Substitutions in a minibinder against an archaeal HEPN domain-containing protein

The target was a HEPN domain-containing protein from a Nitrososphaeria archaeon.

Target sequence: MSLFKEFARSYIREALRDLKRAENMLKAEDYPASIFFSQQCVEKAVKAMLEVKGEYVYNHGPRLAGYFLKTFQEDWRRGFDKILEALEKLQEYYTRSRYPFIIDEKVIEPSQYIPKEKAEKAIKLAEEAFLEAKRYLEDEGVRIEDH

Starting binder sequence: QRRRTGAEEADAKARRQLRIEIYDAQGAYEDVARAHGIDIYTDNEDAIALYDYFNDVLPYVSENNPDVTLEEAQQAAADFVEEAKRQIQKILAQ

Folding the sequences together gives this model.
């Protein structure tokens, strides 16, 4: 297995661990932490796919989503729409799950911004994106459990 | 599973290219903002407004939005790109 495929396997394993962390944090009623790990799951799943293409990626947010779309635009699969949707819908939580911010001149804390419903939706987005990434990686000879 | 027509595939590809342009413009803005100590998510009014605009324009131009023509999507993407460039220049002029 190439070094890129070894990194791809490592990233998708870490994505799965983040998905499990998101589920555990949801059960613990820590909705900001849950949504953060959902966001991290999606980013790592995308980075795993980019590693299969031989791409080094350290970006977050719009740069990562744009790079994903550029890299896969010529062999785009319908399931990749779910991955892109998850990136787009979750990208704000990279910051807004961890730090207070301002809406209408009021300081808003992550726990005020992120109720249970948002965390639950984020887990579903992350799970769907993870499964599509896993399917792509399996087609490319990269499996979570392979050595 | 319904296959897309050739025209539907060309439209979808064109809209994905528009989204790439939008992502690139927002990313360029965020790079400049970060280099100048601007927190684009939490405490800068211009940055927050551009981020909200970015999040509005993406679904508007999407291949999954049947209510918007390709020409309308192209104009919306161009308008966002121009606004992001304007915001970059505003930072650099400070």
């Amino acid at each position: 297995m190439s070094l890129f495929k070894e990194f791809a396997r490592s990233y998708i394993r870490e994505a799965l661990r983040d998905l499990k962390r998101a589920e555990n944090m949801l059960k613990a009623e820590d909705y900001p932490a849950s949504i953060f790990f959902s966001q991290q799951c999606v980013e790592k799943a995308v980075k795993a796919m980019l590693e299969v293409k031989g791409e080094y990626v350290y970006n977050h947010g719009p740069r990562l989503a744009g790079y994903f779309l550029k890299t896969f635009q010529e062999d785009w699969r319908r399931g990749f729409d779910k991955i892109l949707e998850a990136l787009e819908k979750l990208q704000e939580y990279y910051t807004r799950s961890r730090y207070p911010f301002i809406i209408d001149e009021k300081v808003i804390e992550p726990s005020q911004y992120i109720p249970k419903e948002k965390a639950e939706k984020a887990i579903k987005l992350a799970e769907e994106a993870f499964l599509e990434a896993k399917r792509y990686l399996e087609d490319e000879g990269v499996r979570i459990e392979d050595h | 599973q319904r296959r897309r027509t050739g025209a539907e595939e060309a439209d979808a590809k064109a809209r994905r290219q528009l989204r790439i342009e939008i992502y690139d413009a927002q990313g360029a803005y965020e790079d400049v903002a970060r280099a100048h100590g601007i927190d684009i998510y939490t405490d800068n009014e211009d940055a927050i407004a551009l981020y909200d605009y970015f999040n509005d324009v993406l679904p508007y131009v999407s291949e999954n939005n049947p209510d918007v023509t390709l020409e309308e999507a192209q104009q919306a993407a161009a308008d966002f790109v121009e606004e992001a460039k304007r915001q970059i220049q505003k930072i650099l002029a400070q």

Nothing was tested at the bench, so every structure and every effect on binding below is a computed prediction.

Round 1 made E30R in the binder's first helix, and the predicted effect was negative. The glutamate had rested against target P62. The variant could not be placed reliably, so its contacts were unknown, but repulsion from nearby target R63 was a plausible cause.

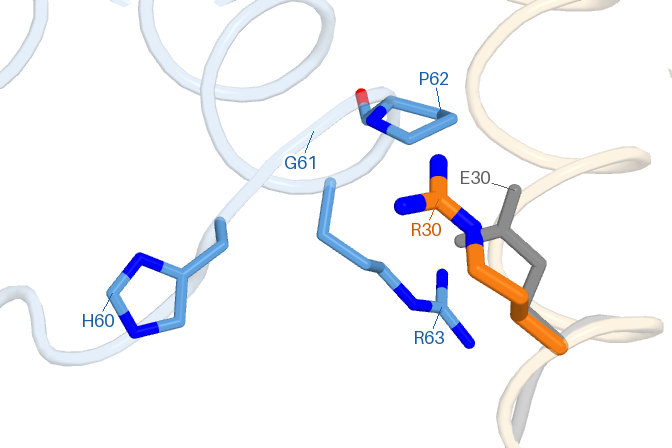
E30R laid onto the earlier pose, with the old side chain gray, the new one orange and target H60, G61, P62 and R63 blue. Each close-up shows one of several predicted models, with close polar atoms joined by dashes; a bond that most other predictions lack is treated as absent in the text.

In round 2, R16Y + I20V weakened the modelled interaction. Both sites lay in helix 1, where the arginine had covered target L69 and W76, and the isoleucine target L69 and K70. No trustworthy pose emerged. The pair may have spoiled the fit to this largely hydrophobic patch.

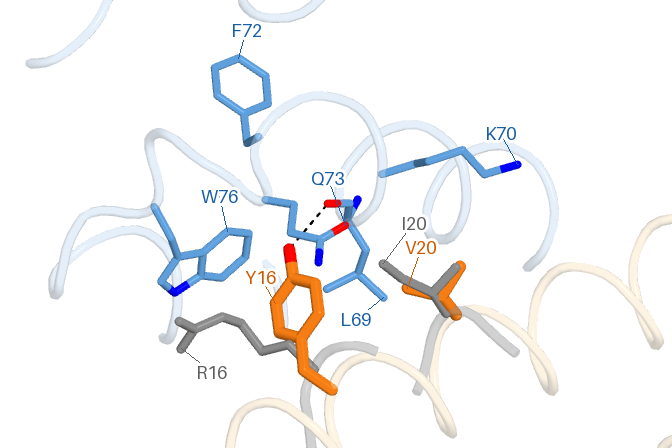
R16Y + I20V beside target L69, K70, F72, Q73 and W76.

Round 3, L58V in helix 2, left predicted affinity about level and was not kept. Valine leaned on target E88 as leucine had, so the smaller side chain apparently sufficed.

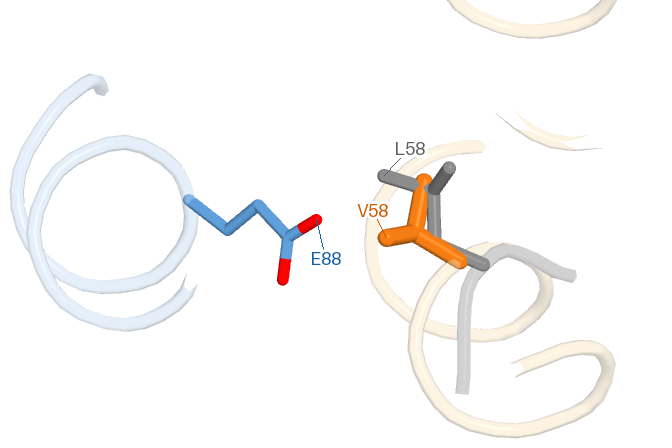
L58V next to target E88.

R16G, in round 4, was computed to be unfavorable. Glycine removed the side chain that had lain across target L69 and W76, and the pose became uncertain. Lost packing and glycine's poor helix propensity could both have contributed.

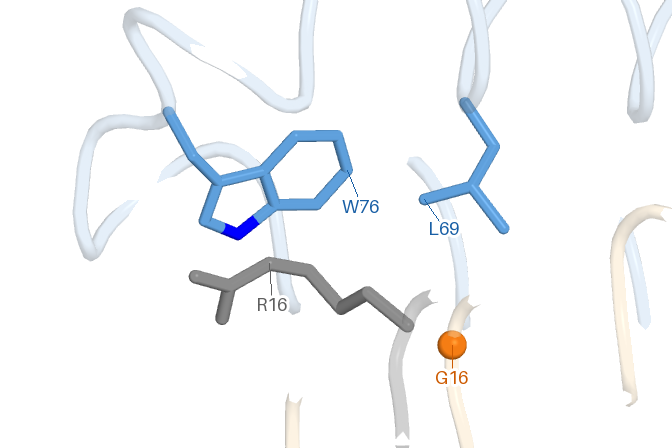
R16G with target L69 and W76.

Round 5 introduced G27N + P59D, and predicted affinity rose. In helix 1, glycine had only grazed target P62 and R63, whereas asparagine packed against both and hydrogen-bonded to their backbone. In helix 2, aspartate replaced a proline with no lasting target contact and formed a salt bridge to target K89. Binder R4 also paired with target D81, although binder E45 came near the like-charged target E105. Either substitution could have helped, through its new contacts or by steadying a helix, and the pair entered the baseline.

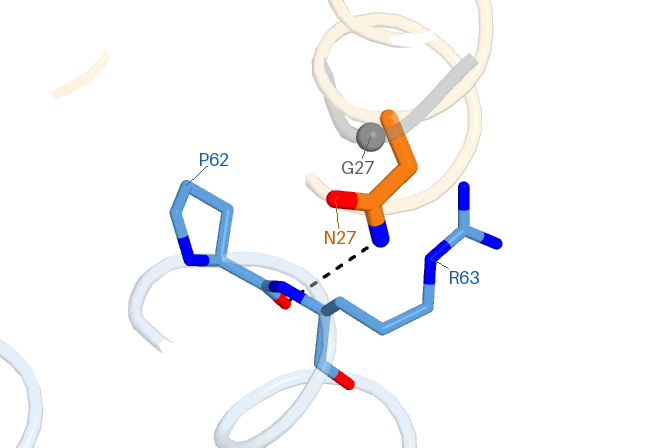
G27N with target P62 and R63.

Round 6 tried E30L, which was inferior by the score. Leucine packed against target P62, which the glutamate only brushed in this baseline. However, binder N27 lost its own packing there, binder Y23 came off target E88, and binder R4 lost its salt bridge. The added hydrophobic contact seemed to come at the expense of existing ones.

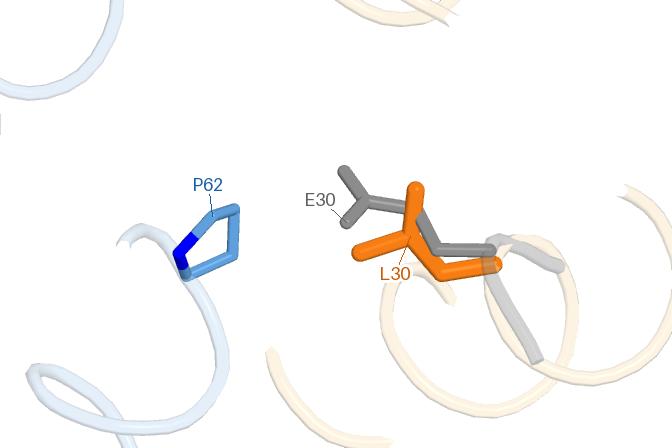
E30L beside target P62.

With D24R in round 7, predicted affinity fell. This helix 1 aspartate had formed a salt bridge with target K70, while arginine found no stable partner. Binder I20 also slipped off that lysine, and binder N27 lost part of its hold on target P62 and R63. Facing a lysine with another positive charge probably unsettled this stretch.

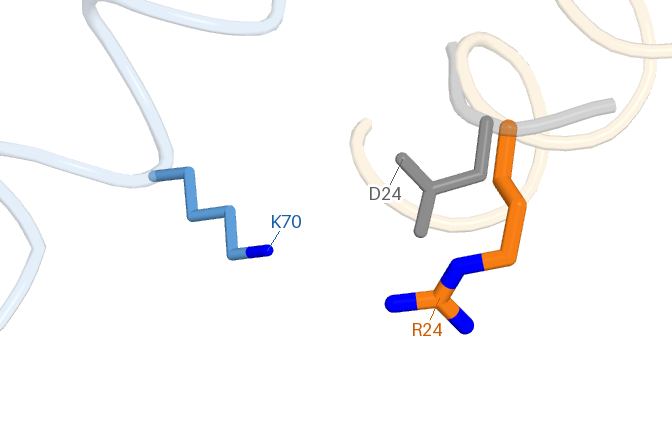
D24R and target K70.

Round 8, R4K + R19L, was computed to be roughly neutral, and the baseline stayed. The lysine, in the N-terminal loop, gave up the salt bridge to target D81. In helix 1, binder R19 had packed against target L84 and paired with target E88, but leucine only skimmed them. Binder T42 also lost its contacts with target F101 and I102. The contacts did not explain why these losses cost so little.

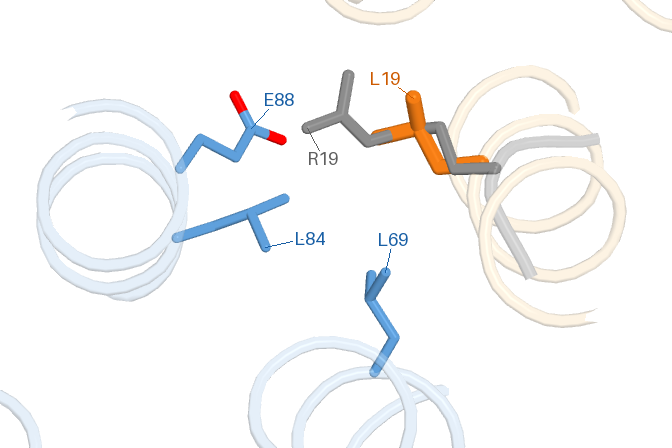
R19L near target L69, L84 and E88.

In round 9, R19K made the modelled interaction much stronger and was carried forward. Lysine kept the salt bridge to target E88 without arginine's packing against target L84. Elsewhere, binder R4 lost its salt bridge and binder Y23 its packing against target E88. No new contact accounted for so large a gain, though the slimmer charged group may have fitted more comfortably.

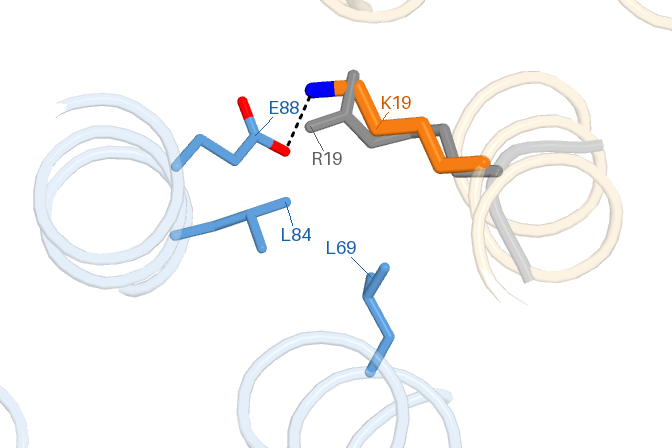
R19K near target L69, L84 and E88.

Y51F in round 10 scored about the same as the baseline and was set aside. This helix 2 tyrosine had packed against target E92 and hydrogen-bonded to its backbone. Phenylalanine lost the bond but kept the packing and also reached target R96, suggesting that the hydroxyl was dispensable.

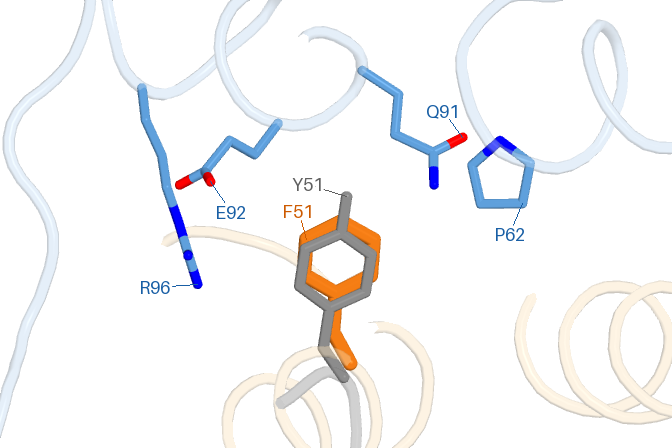
Y51F among target P62, Q91, E92 and R96.

Round 11 put R3P in the N-terminal loop, with no appreciable predicted effect. The arginine had made no consistent contact, and proline scarcely reached target R78. Binder R2 gained a backbone hydrogen bond to that residue and binder R4 packed against it, though this brought like charges together. The substitution was not retained.

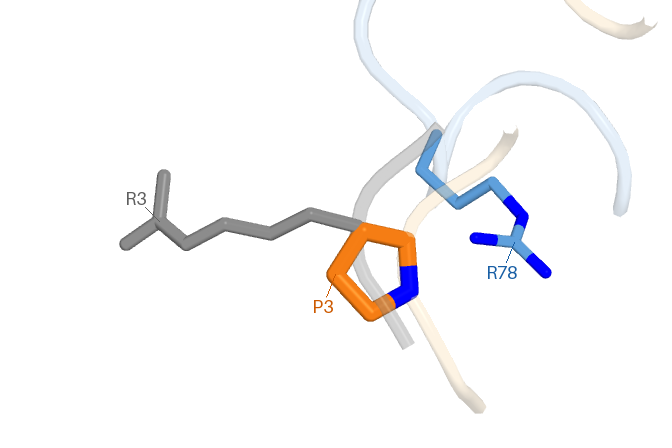
R3P beside target R78.

For T42E + F54T in round 12, the predicted effect was negative. Binder T42, in the loop between the first two helices, had touched target F101 and shared a backbone hydrogen bond with target I102, both on a strand. Binder F54, in helix 2, had covered target P62. Neither replacement held a contact, so either loss could have been responsible.

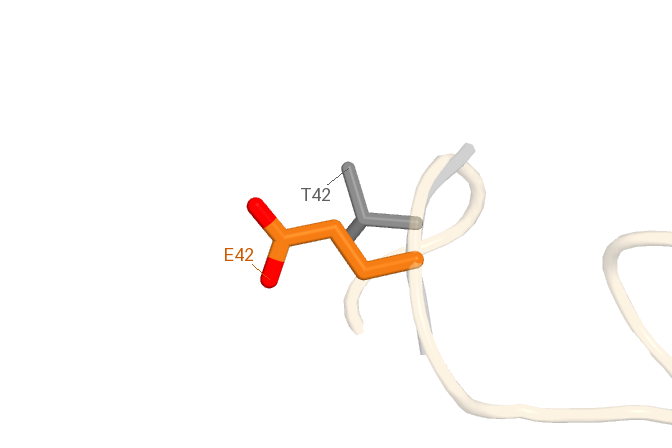
T42E with the old binder laid onto the new pose and no target residue close enough to draw.

Round 13 combined Y51F + F54M, which was superior by the score and became the baseline. Methionine preserved the contact with target P62, while binder F51, lacking tyrosine's hydrogen bond, now nestled against target P62, Q91, E92 and R96. Binder Y23 gained a hydrogen bond to target Q91, and binder E45 engaged target I102 and the backbone of target E105. In exchange, binder N27 lost its bond to target P62, and binder T42 its packing against target F101. Since Y51F alone had been neutral, F54M appeared necessary, perhaps because its flexible side chain let the neighboring ring settle in.

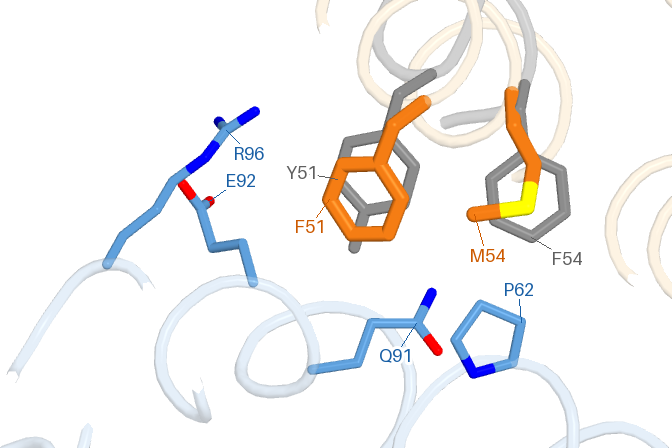
Y51F + F54M with target P62, Q91, E92 and R96.

Predicted affinity fell in round 14 with Q26V + N64E. The helix 1 substitution traded a glancing contact with target P62 for one with target R63, and binder loop position 64 engaged nothing before or after. Binder E30 gained a salt bridge to target R63, but binder F51 lost its packing against target P62, Q91 and E92, so the harm may have been indirect.

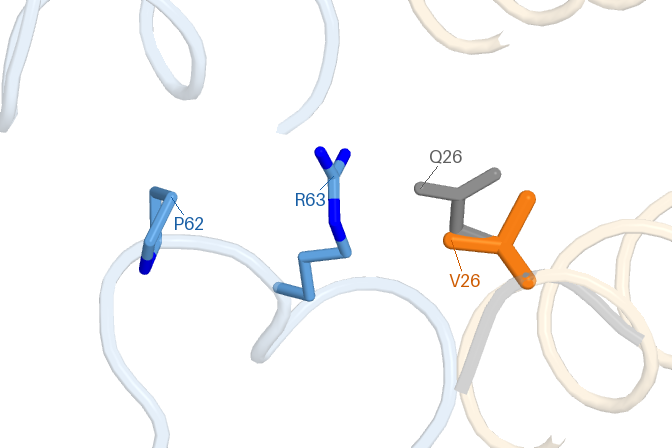
Q26V near target P62 and R63.

Round 15, Q1D + N55T, left the modelled interaction essentially unchanged and was not adopted. The binder's first residue stayed at the fringe of target R78. Threonine in helix 2 lost asparagine's hydrogen bond to target Q91, and binder F51 came off target R96. Binder N27 regained its bond to the backbone of target P62, possibly compensating.

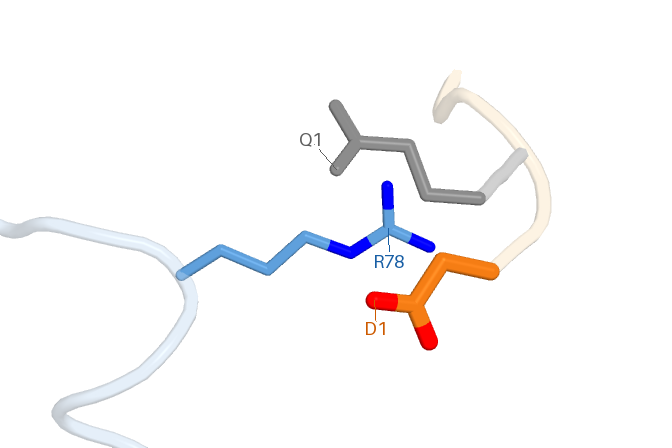
Q1D beside target R78.

In round 16, R16Q + L58N was computed to be unfavorable. Glutamine still lay against target L69 and W76, and binder position 58 remained marginal near target E88, so the contacts offered little explanation. The lost positive charge or asparagine's weaker helix preference might have mattered.

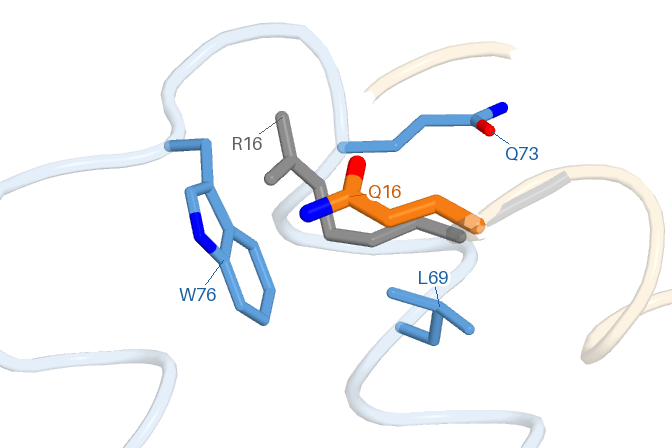
R16Q with target L69, Q73 and W76.

Round 17 tested T42V + F51R, and predicted affinity fell sharply. Valine kept the backbone hydrogen bond to target I102. Arginine, however, retained none of the ring's packing against target P62, Q91, E92 and R96, and binder N55 lost its bond to target Q91. That pointed toward F51R, although it was never tried alone.

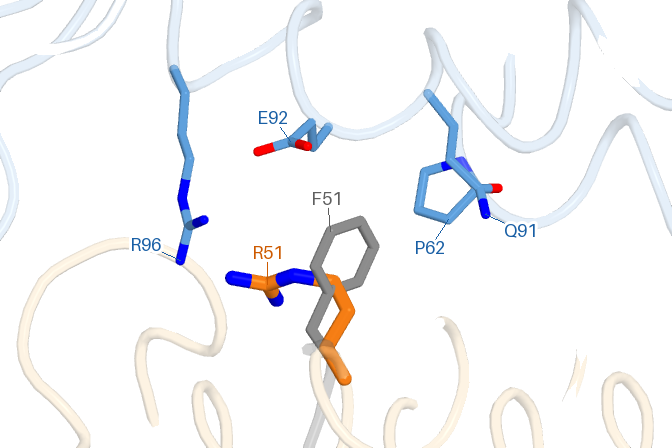
F51R among target P62, Q91, E92 and R96.

The best design overall was the round 13 baseline, carrying R19K + G27N + Y51F + F54M + P59D. It was far superior to the start by the score, and its interface was predicted with confidence.

Final binder sequence: QRRRTGAEEADAKARRQLKIEIYDAQNAYEDVARAHGIDIYTDNEDAIALFDYMNDVLDYVSENNPDVTLEEAQQAAADFVEEAKRQIQKILAQ

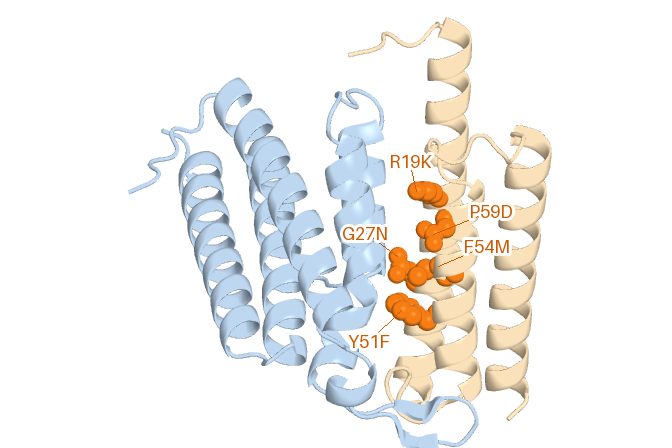
The whole final complex, with the target pale blue, the binder pale orange and side chains that differ from the start as orange spheres.

Taken together, the predictions favored a binder that covered the target's helical surface around P62 and L69. On binder helix 1, that meant a long R16, a hydrophobic I20 and an aromatic Y23, with a small polar N27 against target R63. On helix 2, it meant an aromatic ring at 51 beside a flexible methionine at 54, while the intervening loop held the target strand through the backbone of binder position 42.

Around that core, the favored design matched charges: binder K13 with target E74, K19 with target E88, D24 with target K70, D31 with target R63, D52 with target R96 and D59 with target K89. Lysine at 19 gave the clearest predicted gain from a single substitution, whereas variants altering the N-terminus made little difference. The predictions argued against arginine at binder position 24, arginine or leucine at 30, and glycine at 16. Less directly, from paired substitutions, they also disfavored other replacements at 16, glutamate at 42, threonine at 54 and arginine at 51.